The target was ribonuclease VapC from Micrococcales.

Target sequence: MAARESADARIGPPHRRNRSHHRREPDRGRVIYVDSCLVIYAVERDDDLGDRTRRVLAETDSPLAASPLVMLEAMVGPMRGRHAEAQMRMWSTFRRFEMLPVEPDAYLGAARLRARNPTLRTSDALHLAVAQLAGCSRLWTNDSRLAAIAPEFAVDALRSA

Starting minibinder: DDDDDDKKKLKKAVKKVLKYIFKQLKKNGASAQDLFIARQFIKMLLEFLDDDPKLTKDEIKKYIKNFVEMFGGDDDLLDIVDDFLDDV

All structures and outcomes here were computed, and none was confirmed by experiment.

The first candidate carried D5K in binder helix 1, where D5 had no steady contact with the target. Introducing D5K was predicted to leave binding about the same, and the starting design remained the parent sequence. K5 made no steady contact either, so the charge reversal probably lay too far from the interface to matter.

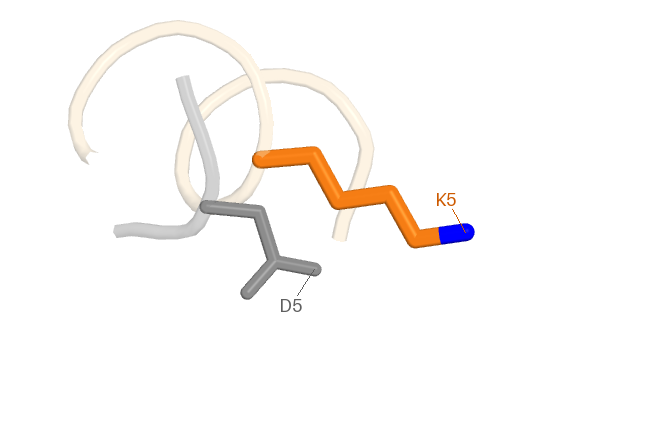
D5K, with no target residue near enough to draw; close-ups show the old side chain in gray, the new one in orange and target residues in blue. Dashes in these pictures mark polar contacts in a single prediction; the text goes by what most predictions agree on, which may be fewer bonds.

F48L changed a phenylalanine in binder helix 2 that lay against target R82 and A84. The variant seemed, in the prediction, to bind about as strongly as the parent sequence, which was kept. Leucine still touched A84 but no longer R82, a loss this background apparently tolerated.

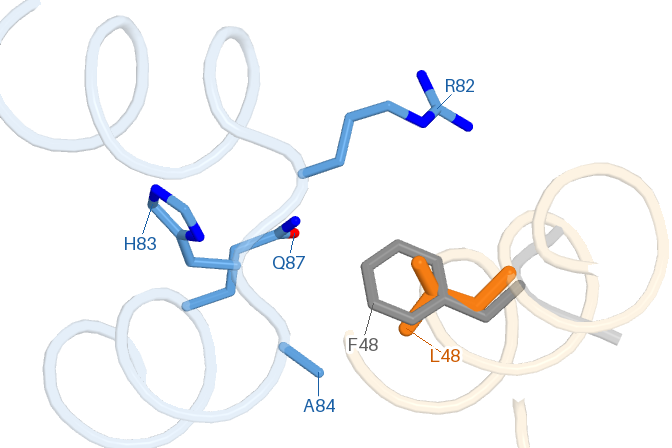
F48L beside target R82, H83, A84 and Q87.

Y63W replaced a tyrosine in binder helix 3 that rested on target A84, E85 and M88. This binder was a stronger predicted hit and became the parent sequence. Tryptophan kept A84 and M88 while losing E85. Its broader ring may have covered the nonpolar alanine and methionine more effectively.

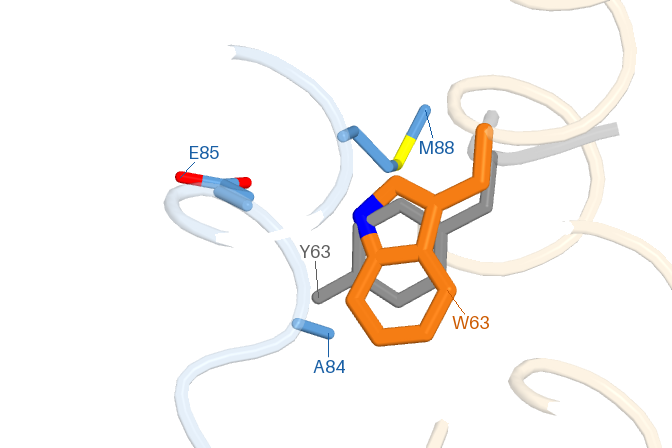
Y63W with target A84, E85 and M88.

D51F altered the aspartate in binder helix 2 that formed a salt bridge with target R82. Introducing it lowered predicted binding, and it was dropped. Phenylalanine lay against R82, but this contact evidently did not make up for the lost charge pairing.

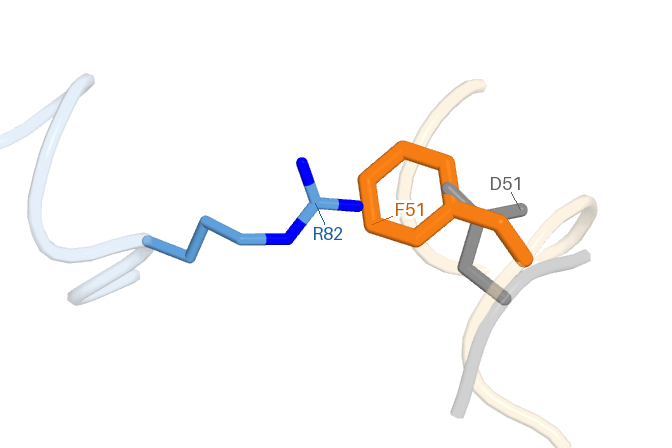
D51F next to target R82.

In binder helix 3, F71Q replaced a ring that packed against target R95. The variant appeared to bind less strongly than the parent sequence in the model and was set aside. Glutamine only grazed R95. Binder M70 also lost its packing against R95, binder I37 left target F94, and binder Q33 lost its hydrogen bond to the backbone of target M99. The ring probably helped seat this whole end of the interface.

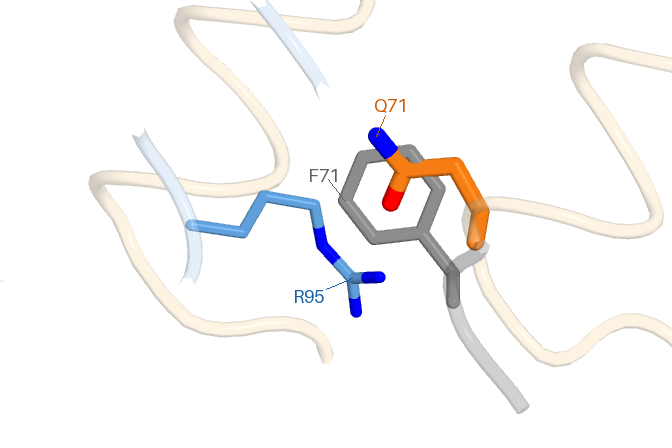
F71Q next to target R95.

F48L was then tested in the parent sequence carrying W63, where binder F48 still touched target R82 and A84. The resulting binder was a weaker predicted hit and was not kept. Leucine again retained only A84, so its contacts did not explain the different outcome. A replacement tolerated in one background could not be assumed harmless in another.

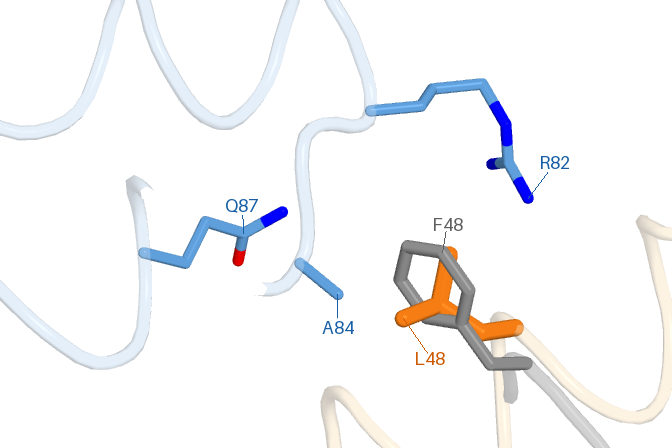
F48L in the W63 background, with target R82, A84 and Q87.

Q40M changed a glutamine in binder helix 2 that lay against target W91. Introducing Q40M was predicted to reduce binding, so the parent sequence stood. Methionine still touched W91, but binder F36, a helical turn away, no longer did. A more hydrophobic side chain at position 40 may have disturbed the way these neighbors shared the tryptophan.

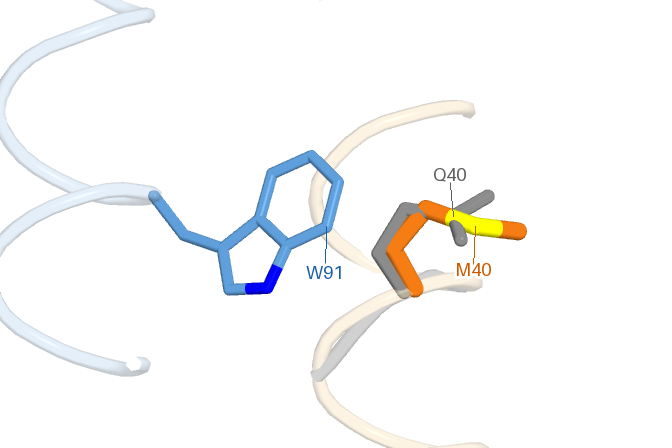
Q40M at target W91, with the earlier binder laid onto the new pose.

F36W/F48L changed both ends of the contact face of binder helix 2. F36 had touched target M71 and W91, and F48 target R82 and A84. The variant's modelled binding was far weaker than that of the parent sequence, and it was discarded. W36 kept M71 but lost W91, while L48 this time reached both R82 and A84. Since F48L alone had cost less in this background, the bulkier W36 probably added to the loss, although it was never tested separately.

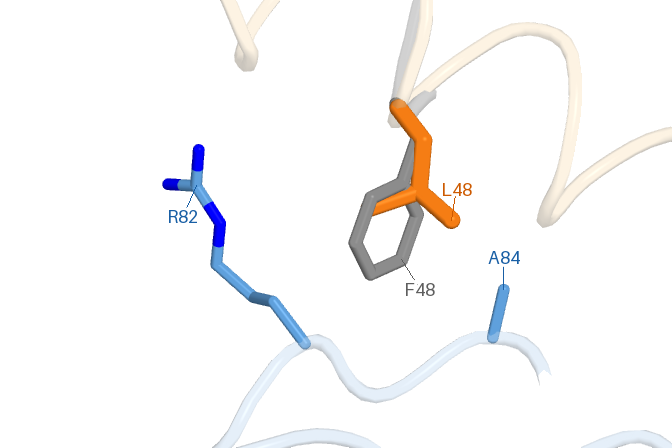
F48L from the F36W/F48L candidate, with target R82 and A84 and the earlier binder laid onto the new pose.

Q40F put an aromatic ring where the binder's glutamine met target W91. This binder was a much weaker predicted hit and was not carried forward. F40 touched W91, but binder F36 lost that contact, as it had with Q40M. Binder Q33 also lost its hydrogen bond to the backbone of target F94, and binder M44 left target A84. Changes on both sides of the replacement suggested that the rigid ring had shifted the helix.

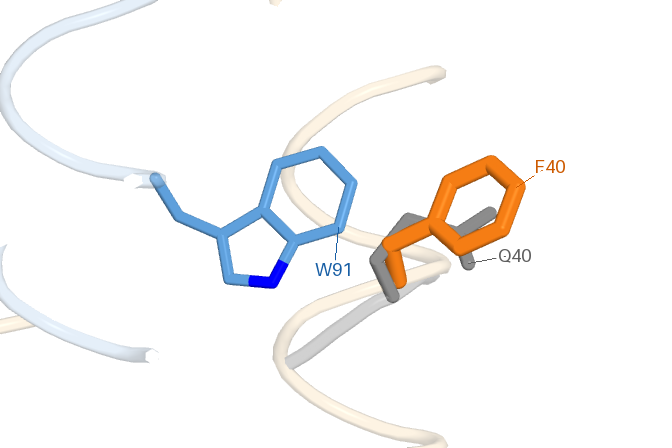
Q40F against target W91.

Q40Y/D51N replaced both the binder glutamine on target W91 and the aspartate paired with target R82. Introducing the pair sharply lowered predicted binding, leaving the parent sequence in place. The binder could not be positioned with confidence, so no new contacts could be read. An aromatic ring at 40 and a lost charge at 51 had each been unfavorable before, but their shares here could not be separated.

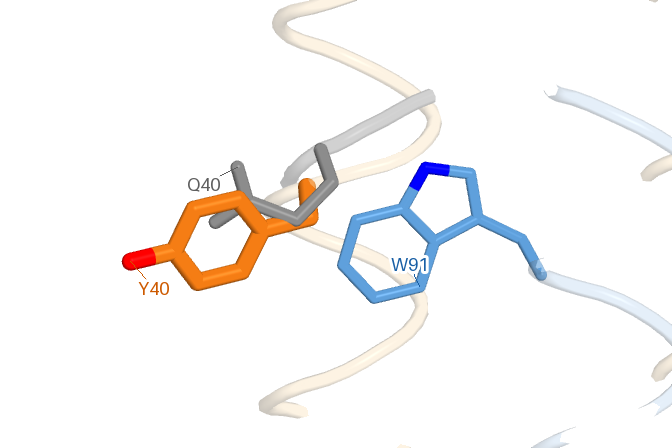
Q40Y from the Q40Y/D51N candidate, near target W91.

I37E changed an isoleucine in binder helix 2 that nestled among target W91, F94 and R95. The variant was predicted to bind far less strongly than the parent sequence and was dropped. No reliable pose emerged. Although an arginine was nearby, burying a carboxylate against aromatic rings was probably too costly.

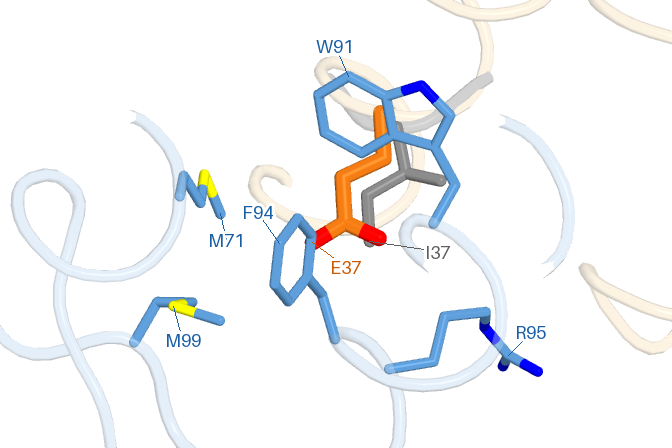
I37E among target M71, W91, F94, R95 and M99, with the variant laid onto the earlier design's pose.

L45I/E59K changed residues in binder helices 2 and 3, neither of which had steady contact with the target. The binder with both replacements was a stronger predicted hit and became the parent sequence. I45 still made no steady contact, whereas K59 formed a salt bridge with target E85, and binder W63 gained a hydrogen bond to the same glutamate. Reversing the charge near E85 was a plausible explanation, but neither replacement was tested alone.

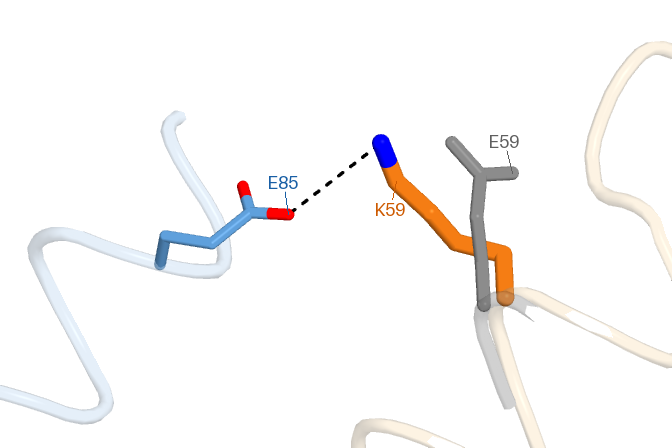
E59K from the L45I/E59K candidate, with target E85.

F48Q put a polar side chain in place of the binder ring lying on target R82 and A84. Introducing it weakened predicted binding, and the parent sequence was retained. Glutamine kept only A84. The flat ring probably offered a better surface for the arginine, though the mixed results with leucine suggested that this contact was not the whole explanation.

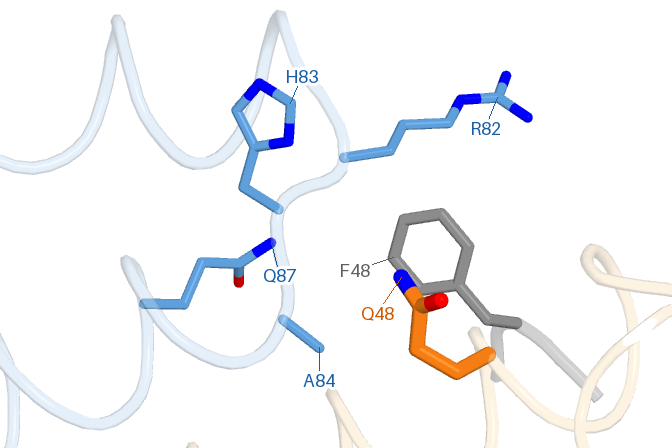
F48Q beside target R82, H83, A84 and Q87.

F41V shortened a side chain in binder helix 2 that by then touched target M88 and W91. The variant seemed to bind more strongly in the prediction and became the parent sequence. Valine kept W91 and gave up M88, while binder M70 gained contacts with both. Removing the ring apparently made room for the methionine on helix 3 to settle against the target.

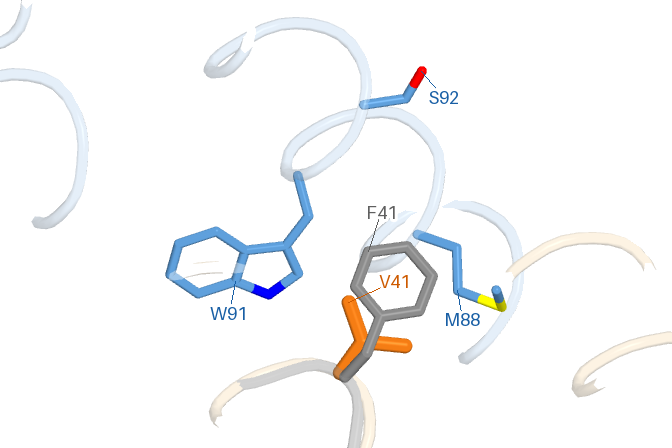
F41V with target M88, W91 and S92.

I37E/V41A replaced the binder isoleucine among target W91, F94 and R95, along with the valine on W91. This binder was a far weaker predicted hit than the parent sequence and was discarded. Its placement on the target was uncertain. I37E alone had already produced such a result, so little could be learned about alanine at 41.

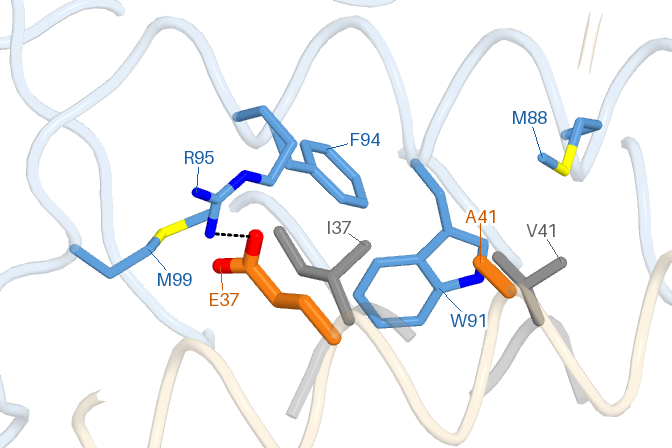
I37E/V41A with target M88, W91, F94, R95 and M99.

D51E/F71A changed binder D51, which now only brushed target R82, and binder F71, which lay against target R95. Introducing the pair was predicted to lower binding, and it was not adopted. The longer E51 formed a salt bridge with R82, but A71 scarcely reached R95, and binder M70 lost target M88. As with F71Q, removing the ring may have loosened the neighboring contacts, though the effect of each replacement remained unresolved.

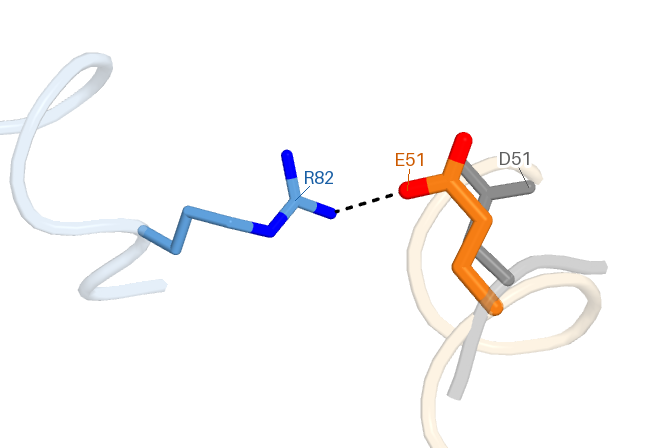
D51E from the D51E/F71A candidate, with target R82.

The best design overall carried F41V/L45I/E59K/Y63W. It was predicted to bind far better than the starting design, with a confidently modelled interface.

Final sequence: DDDDDDKKKLKKAVKKVLKYIFKQLKKNGASAQDLFIARQVIKMILEFLDDDPKLTKDKIKKWIKNFVEMFGGDDDLLDIVDDFLDDV

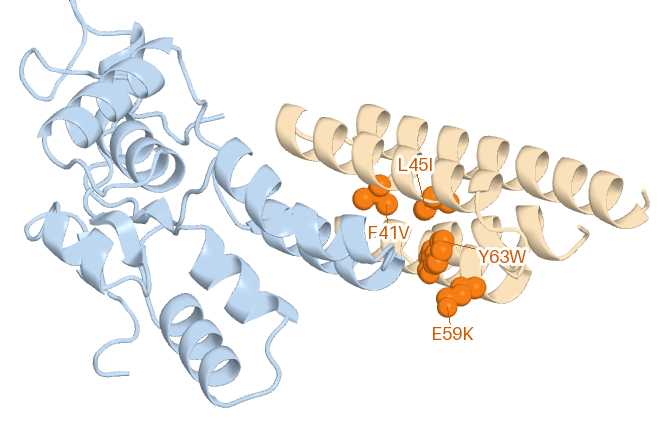
The whole final complex, with the target in pale blue, the binder in pale orange and side chains that differ from the start as orange spheres.

The predictions favored a closely fitted, mostly nonpolar face on binder helices 2 and 3, covering the target helix from A84 to R95. Around target W91, they favored a hydrophobic isoleucine at binder position 37, glutamine at 40 and a compact valine at 41 that left room for M70. Phenylalanine at 36 was retained, with tryptophan looking doubtful. Binder Q33 hydrogen-bonded to the backbone of target F94, F97 and M99, D34 paired with target R95, and M44 covered target A84, Q87 and M88. These residues and M70 were never varied, so their importance was inferred from the structures alone.

Toward the edges, the predictions favored aromatic rings: binder F71 on target R95, F48 on target R82 and A84, and W63 on target A84, E85 and M88. An acidic residue at binder position 51 and lysine at 59, introduced with I45, complemented target R82 and E85, although neither salt bridge was a steady feature of the final model. The changes to avoid, on this computed evidence, were a charge at 37, methionine or an aromatic ring at 40, phenylalanine at 51, and loss of the ring at 48 or 71.